# Side-chain requirements for a minibinder against an Hsp20 family protein

A binder that covers exposed hydrophobic side chains must also accommodate the charges beside them, which are costly to remove from water without a partner. This site on the Hsp20/alpha crystallin family protein of Aphanocapsa feldmannii poses that problem: a helical segment mixes leucine and phenylalanine with glutamate and arginine, and nearby strands add hydroxyl and backbone groups.

Target sequence: MLALRTSAFDLFEHLEQELARVERVPAAEIRETDEAFLLTLELPGIPRNAIEIKATDRRLVVTAERKAPAEKDGLRSEFRYGTWSRSFSFGKGINPEKLEAHHRDGLLAITAPKAEAIRSVTIKVQG

Starting minibinder sequence: MKKENEELIEMLEDLKKKVQEIFREYDNNVDAKGGLSAENRERLYKIYKKVKKALKELKEEENQ

A model of the two together, with the target as the first chain:
Amino acid sequence: MLALRTSAFDLFEHLEQELARVERVPAAEIRETDEAFLLTLELPGIPRNAIEIKATDRRLVVTAERKAPAEKDGLRSEFRYGTWSRSFSFGKGINPEKLEAHHRDGLLAITAPKAEAIRSVTIKVQG
Amino acid sequence: MKKENEELIEMLEDLKKKVQEIFREYDNNVDAKGGLSAENRERLYKIYKKVKKALKELKEEENQ
């Protein structure tokens, strides 16, 4: 049987590896105008086709994959590979069908228009 | 001379602090600010529980 110290070091290493697999959170800037939320996320080195944006009327989730190089010969890297994800909540609501997104220079810029005010009014037809 | 258990306890305490800081930094109670996904919260919570259990066991052995 392994010594308690040895098995505890194995557990520590395992938990460090699990923590490293937790989705990374990209840094973001958020600006609100009268008509929209403007979000900018730092996603350097991630191609457009590796970025997914999902939204509802009150939430927006960005998911991106930074793939490790397949060939590791001679490679020493401090890059944080894996899944990057960030979610945003909007109290006033957004229009997910009108989202626009552009990816340039390692920045993902998202325009999320605010939800239009929807007002229900009961109207009687006279006739 | 410090025991190897004391060094491991320090490493696990540091890991616990890292997990706690992630929870505090990215709480989802902000309008239009970002937060952690539900999957990330669950993963972090599982890590946190395992770290706490390991710390409790190691500290109980030092009470000998």

The binder has 64 residues, with two helices joined by a loop, and initially finds no reliable placement on the target. All structures and binding effects described here come from computation, not experiment. Each candidate is made from, and compared with, the best design so far, called the template.

1. The first candidate carries Leu12Lys/Gly34Ala/Gly35Asp/Lys50Arg, at binder positions in both helices and the loop that have no assignable contacts yet. Predicted affinity decreases, and the edits are dropped. The binder's placement remains uncertain, so contacts cannot explain the loss.

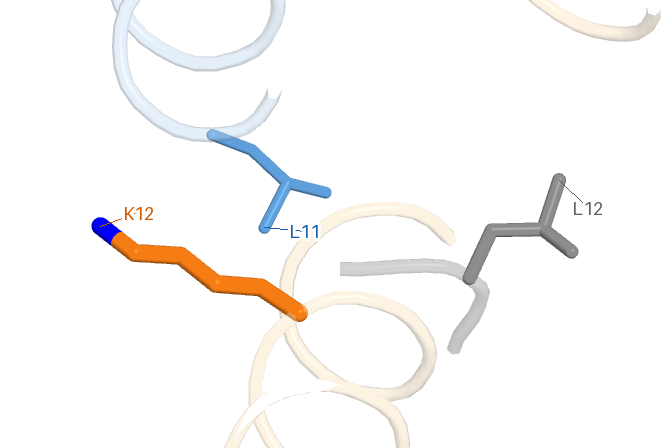
Binder edit Leu12Lys, with the old side chain in gray, the new one in orange and target Leu11 in blue. Dashes in these pictures mark polar contacts in a single prediction; the discussion ignores those that don't recur across predictions.

2. Leu12Phe alters the same first-helix leucine, whose partners are still undefined. Computed binding goes up, and this candidate becomes the template. The binder now takes a defined position, with its Phe12 against target Ala8, Leu11 and Phe12. The larger aromatic side chain probably fills this nonpolar patch more fully than leucine does, giving the helix an anchor.

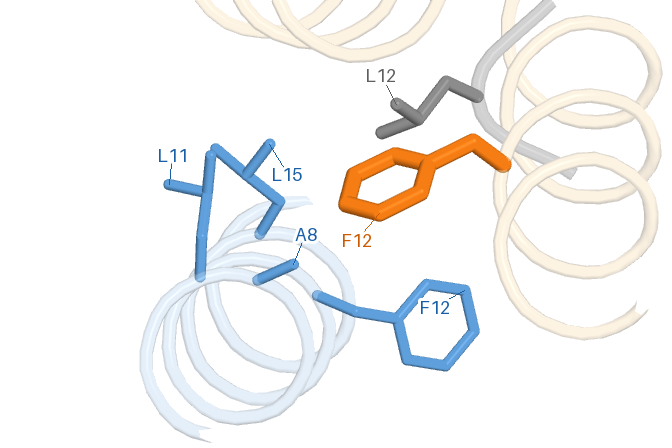
Binder edit Leu12Phe with target Ala8, Leu11, Phe12 and Leu15.

3. In the binder's second helix, Lys50Arg replaces a lysine that rests on target Leu15. Predicted affinity is essentially unchanged, and the template stands. Arginine meets the same leucine, presumably because both residues offer a similar hydrocarbon stem beneath the charged tip.

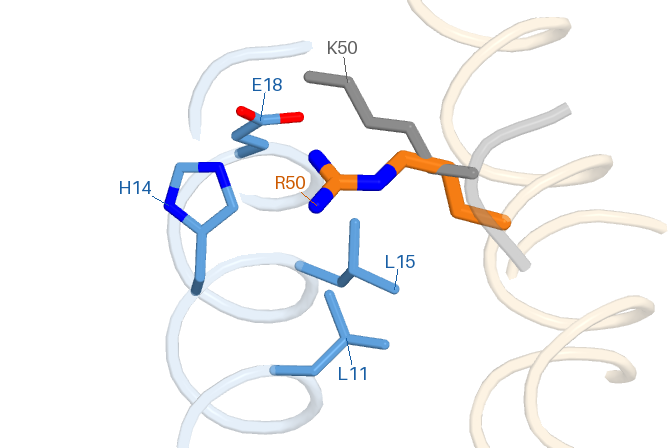
Binder edit Lys50Arg with target Leu11, His14, Leu15 and Glu18.

4. Met11Leu changes a first-helix methionine lying against target Phe9 and Phe12. The candidate is predicted to bind about as well as the template and is not adopted. Leucine retains only target Phe12, while binder Tyr26 gains contact with target Arg86. Either the reach to Phe9 matters little or the new contact offsets its loss.

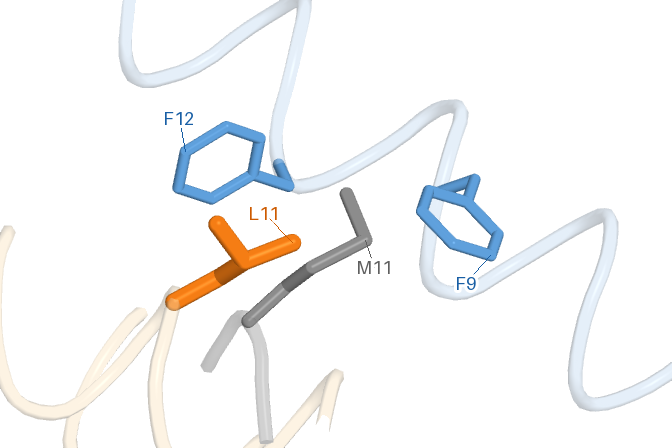
Binder edit Met11Leu with target Phe9 and Phe12.

5. Val19Phe/Ile22Ala/Ser37His/Asn40Phe spans both helices and the loop. Binder Val19 and Ile22 contact target Leu19, Ser37 has no stable partner, and Asn40 grazes target Val22. By the model, this candidate is far less likely to bind, and it is discarded. No dependable arrangement of the complex remains. Bulkier side chains may crowd the interface while alanine removes packing, but these effects cannot be separated.

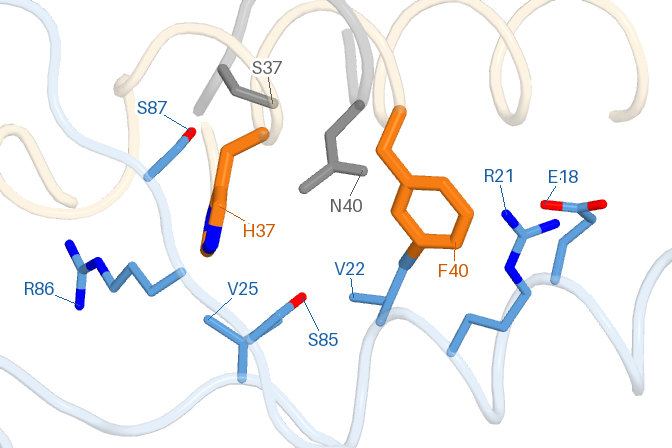
Binder edits Asn40Phe and Ser37His with target residues including Val22, Val25, Ser85 and Ser87.

6. Met11Asn puts a small amide in place of the binder methionine that touches target Phe9 and Phe12. Computed binding holds level, so methionine stays. Asparagine still meets target Phe12, and binder Asn40 gains contact with target Glu23. Since leucine and asparagine are both tolerated, binder position 11 appears to contribute little through hydrophobic burial.

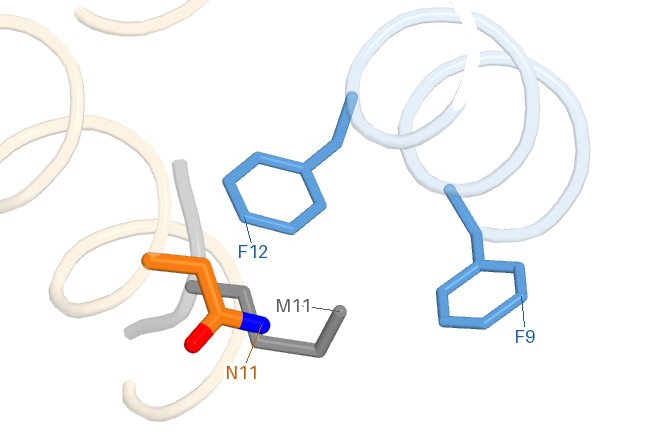
Binder edit Met11Asn with target Phe9 and Phe12.

7. Tyr26Ser removes a first-helix ring that lies on target Val25 and whose hydroxyl group hydrogen-bonds to the backbone of target Glu23. There is no appreciable change in predicted affinity, and the template is retained. Serine makes no lasting contact with the target. The tyrosine's hydrogen bond may be worth little because water can satisfy the same groups.

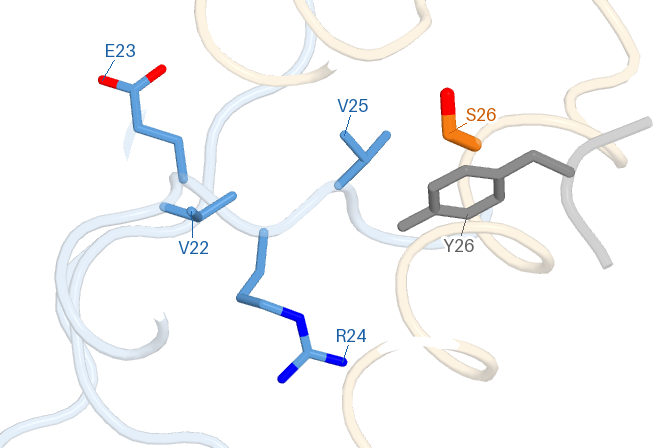
Binder edit Tyr26Ser with target Val22, Glu23, Arg24 and Val25.

8. In the binder's loop, Lys33Trp replaces a lysine without a consistent target partner. The candidate is predicted to bind neither better nor worse and is set aside. Tryptophan also fails to settle on the target, which suggests that its large surface goes unused.

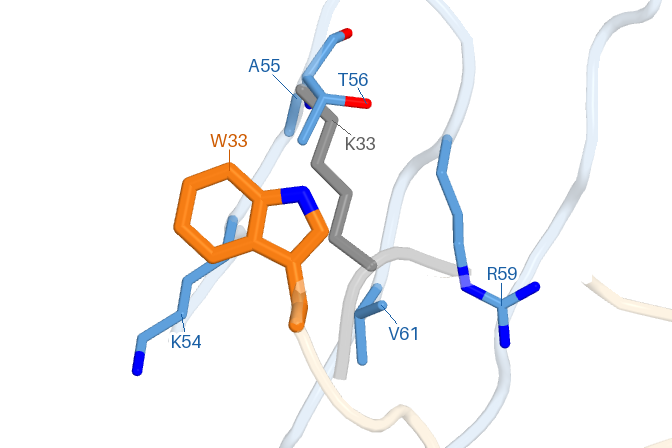
Binder edit Lys33Trp with target Lys54, Ala55, Thr56, Arg59 and Val61.

9. The next candidate combines Val19Glu/Tyr26Trp/Ala32Phe/Lys50Arg. In the template, Val19 contacts target Leu19, Tyr26 engages target Glu23 and Val25, Ala32 brushes target Arg86, and Lys50 meets target Leu15. Computed binding stays about the same, and none of the edits is kept. Binder Glu19 and Arg50 preserve the earlier contacts, Trp26 keeps Val25 but loses the hydrogen bond, and Phe32 reaches target Ile30. Binder Leu15 also gains target Glu16 and Leu19, and binder Ile22 gains target Val22. The added packing may be offset by the cost of placing a carboxylate against leucine.

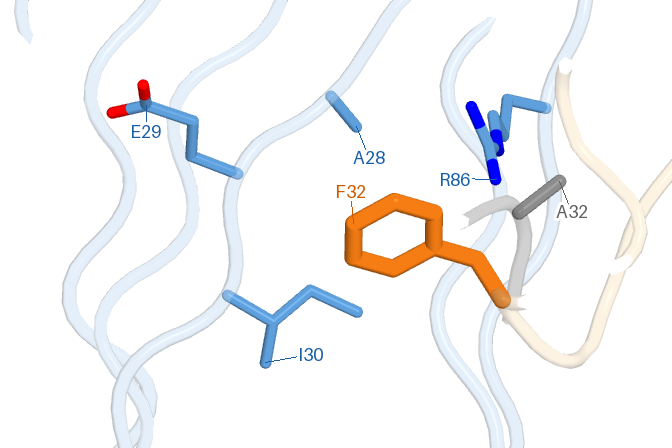
Binder edit Ala32Phe with target Ala28, Glu29, Ile30 and Arg86.

10. Ser37Thr adds a methyl group to a binder loop residue that has no persistent target contact. Predicted affinity increases, and the edit joins Phe12 in the template. Threonine only skims target Val61, Ser85 and Ser87, but binder Asn40 now lies against target Glu23 and hydrogen-bonds to its backbone and to target Ser85. Meanwhile, binder Glu4 loses its salt bridge to target Arg5, and binder Ile22 and Arg43 lose packing on target Leu19 and Val22, respectively. The benefit may be indirect, with the branched side chain steadying the loop beside the target's strands.

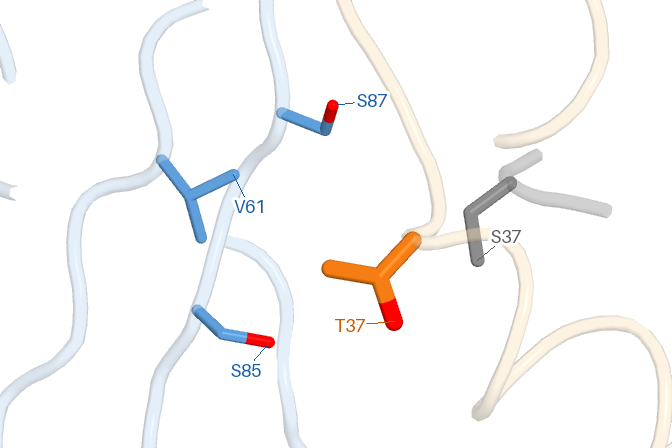
Binder edit Ser37Thr with target Val61, Ser85 and Ser87.

11. Leu15Tyr enlarges a first-helix residue seated against target Phe12 and Leu15. This candidate is predicted to bind much more weakly and is rejected. Yet tyrosine keeps those partners, adds target Glu16 and Leu19, and hydrogen-bonds to the side chain and backbone of Glu16, while binder Lys18 gains packing on Leu19. The contacts alone do not explain the result. Fitting a long ring and burying its hydroxyl may cost more than the new interactions return.

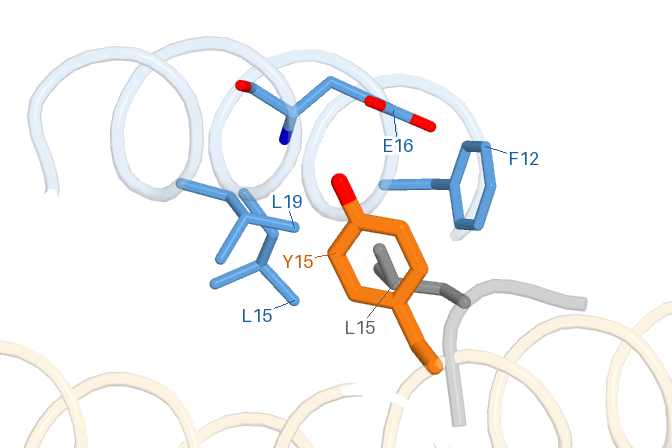
Binder edit Leu15Tyr with target Phe12, Leu15, Glu16 and Leu19.

12. Glu4Gln/Leu8Asn/Leu15His/Gly34Leu alters the first helix and the loop. Binder Glu4 touches target Arg5; Leu8 covers target Arg5, Ala8 and Phe9; Leu15 meets target Phe12 and Leu15; and Gly34 lightly contacts target Arg86, Ser87 and Phe88. Computed binding goes down sharply, leaving the template in place. The binder no longer has a credible position on the target. Polar replacements for the leucines plausibly weaken its hydrophobic face, although losing the flexible glycine could also contribute.

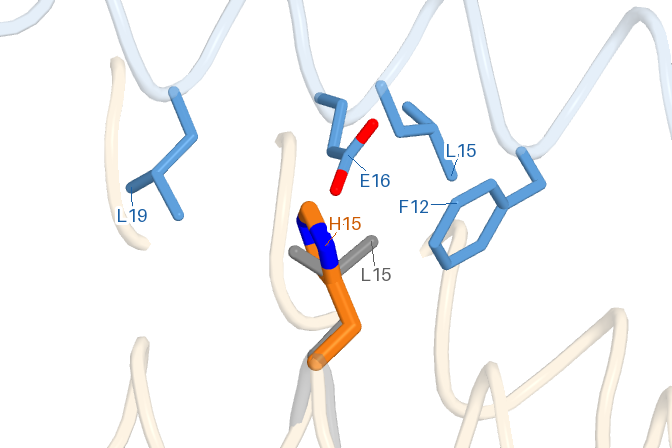
Binder edit Leu15His with target Phe12, Leu15, Glu16 and Leu19.

13. Lys33Leu replaces the binder loop lysine, which in this template just reaches target Phe88. The candidate is predicted to bind worse, so the template is unchanged. Leucine finds no stable partner. Binder Glu4 regains its salt bridge to target Arg5, and binder Arg43 its contact with target Val22, but hydrogen bonds from binder Asn40 and Arg43 to the target backbone at Glu23 and Arg21 disappear. A small, unfavorable shift of the whole binder could account for this pattern.

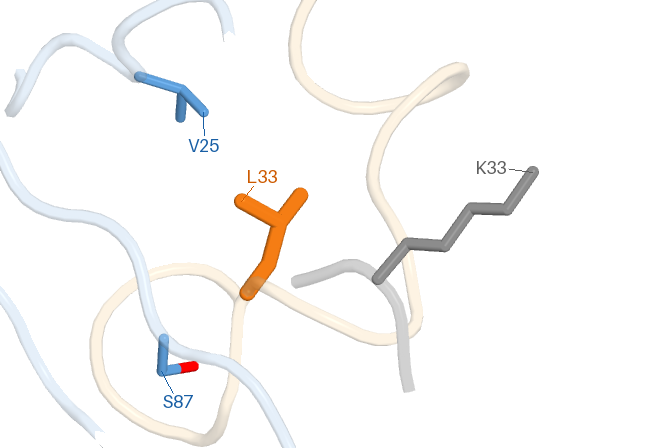
Binder edit Lys33Leu with target Val25 and Ser87.

14. Leu15Ile/Lys18Arg/Ile22Leu/Lys33Leu joins first-helix edits to the same loop edit. Binder Leu15 sits on target Phe12 and Leu15, whereas the others make only glancing contacts: Lys18 with target Glu16 and Leu19, Ile22 with Leu19, and Lys33 with Phe88. Predicted affinity increases greatly, and all four edits enter the template. Binder Ile15 spans target Phe12, Leu15 and Leu19; Arg18 lies along Leu19 and forms salt bridges with target Glu16 and Glu23; Leu22 meets Glu23; and Leu33 contacts target Ile30 while its backbone hydrogen-bonds to target Arg86. Elsewhere, binder Glu4 pairs with target Arg5, and binder Leu36 and Arg43 reach target Val22 and Glu18, respectively. Binder Asn40 releases target Glu23, and Arg43 loses its hydrogen bond to target Arg21. Arginine seems well suited to a leucine flanked by acids, but no single edit can be credited. Because Lys33Leu alone is unfavorable, its new contacts apparently depend on the accompanying edits.

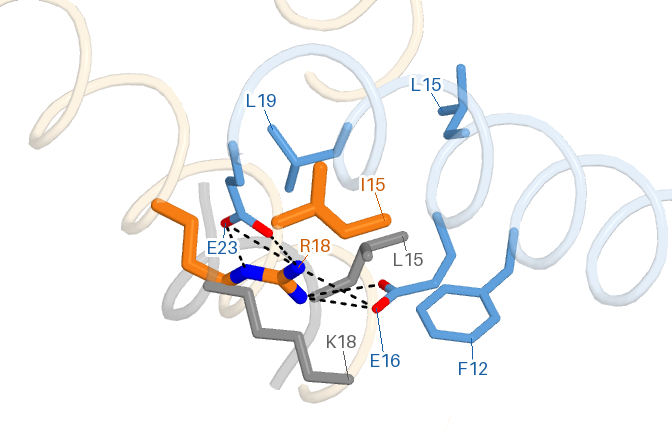
Binder edits Leu15Ile and Lys18Arg with target Phe12, Leu15, Glu16, Leu19 and Glu23.

15. Tyr26Trp/Asn40Arg/Ile47Arg/Glu57Tyr falls mostly on the second helix. Binder Tyr26 contacts target Val25 and Arg86; Asn40 touches target Val22 and hydrogen-bonds to Ser85; Ile47 sits among target Leu15, Glu18 and Leu19; and Glu57 has no regular partner. The model makes this candidate much less likely to bind, and it is not carried forward. Its placement on the target is unresolved. Arginine may be too long for binder position 40, or too polar for the leucines around position 47, though neither edit is tested alone.

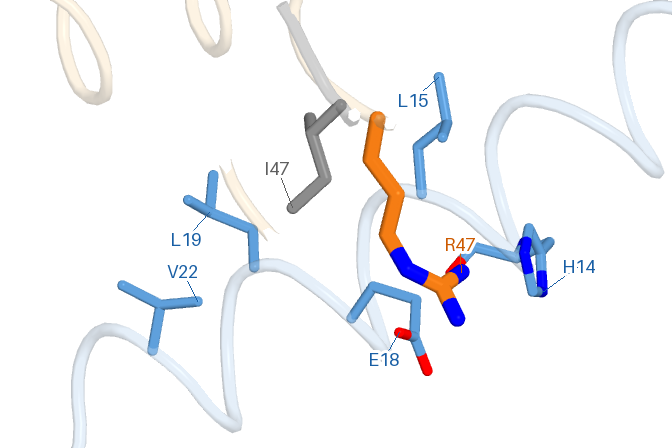
Binder edit Ile47Arg with target His14, Leu15, Glu18, Leu19 and Val22.

16. Met1Ser shortens the binder's N-terminal residue, which makes marginal contact with target Arg5. Computed binding goes down, and methionine is retained. Serine has no enduring target contact, while the backbone of binder Gly34 gains a hydrogen bond to target Arg86. These small differences offer no clear explanation.

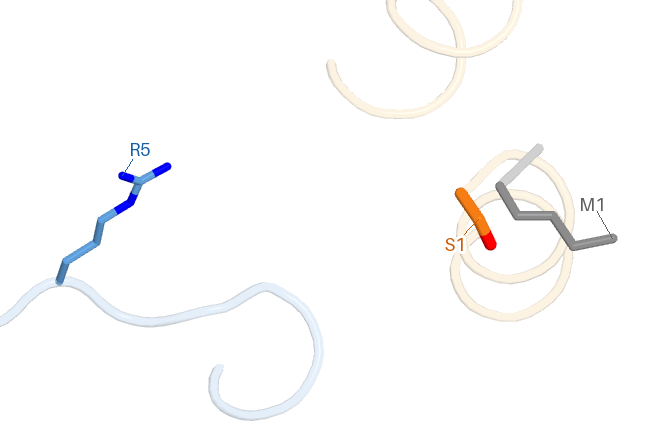
Binder edit Met1Ser with target Arg5.

The best design overall is candidate 14, which carries Leu12Phe/Leu15Ile/Lys18Arg/Ile22Leu/Lys33Leu/Ser37Thr. It is predicted to bind far more tightly than the starting design, through a confidently modelled interface.

Final sequence: MKKENEELIEMFEDIKKRVQELFREYDNNVDALGGLTAENRERLYKIYKKVKKALKELKEEENQ

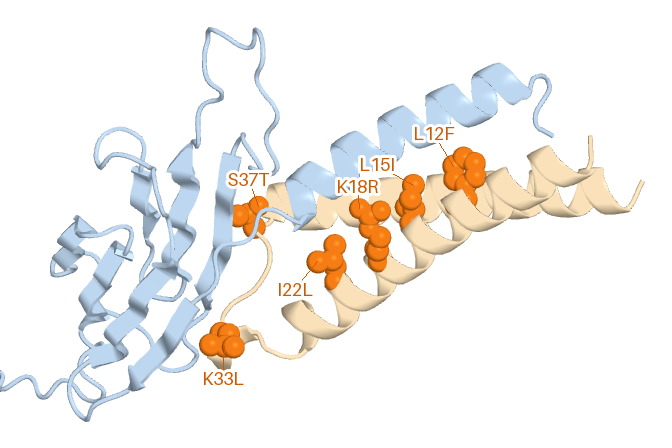
The whole final complex, with the target in pale blue, the binder in pale orange and side chains that differ from the start as orange spheres.

The predictions favor a hydrophobic binder face along the target's helical segment. An aromatic ring at binder position 12 covers target Ala8, Leu11, Phe12 and Leu15, and aliphatic residues at binder positions 15 and 47 extend that surface to target Leu19. Complementary charges border it in the best design: binder Arg18 pairs with target Glu16 and Glu23, Arg43 with target Glu18, and Glu4 with target Arg5. Near the target's strands, the favored binder has threonine at position 37, a compact amide at 40 that bonds to target Ser85, and loop backbone at 33 and 35 that bonds to target Arg86 and Ser87. Among the retained edits, only Phe12 and Thr37 show a predicted benefit individually.

Binder positions 11, 26 and 50 tolerate the single edits tried, despite touching the target. The predictions argue against tyrosine at binder position 15, serine at 1, and leucine at 33 without the accompanying helix edits. Less certainly, because the evidence comes from combined edits, they also disfavor polar or charged side chains at binder positions 8, 12, 15 and 47, and bulky ones at 37 and 40.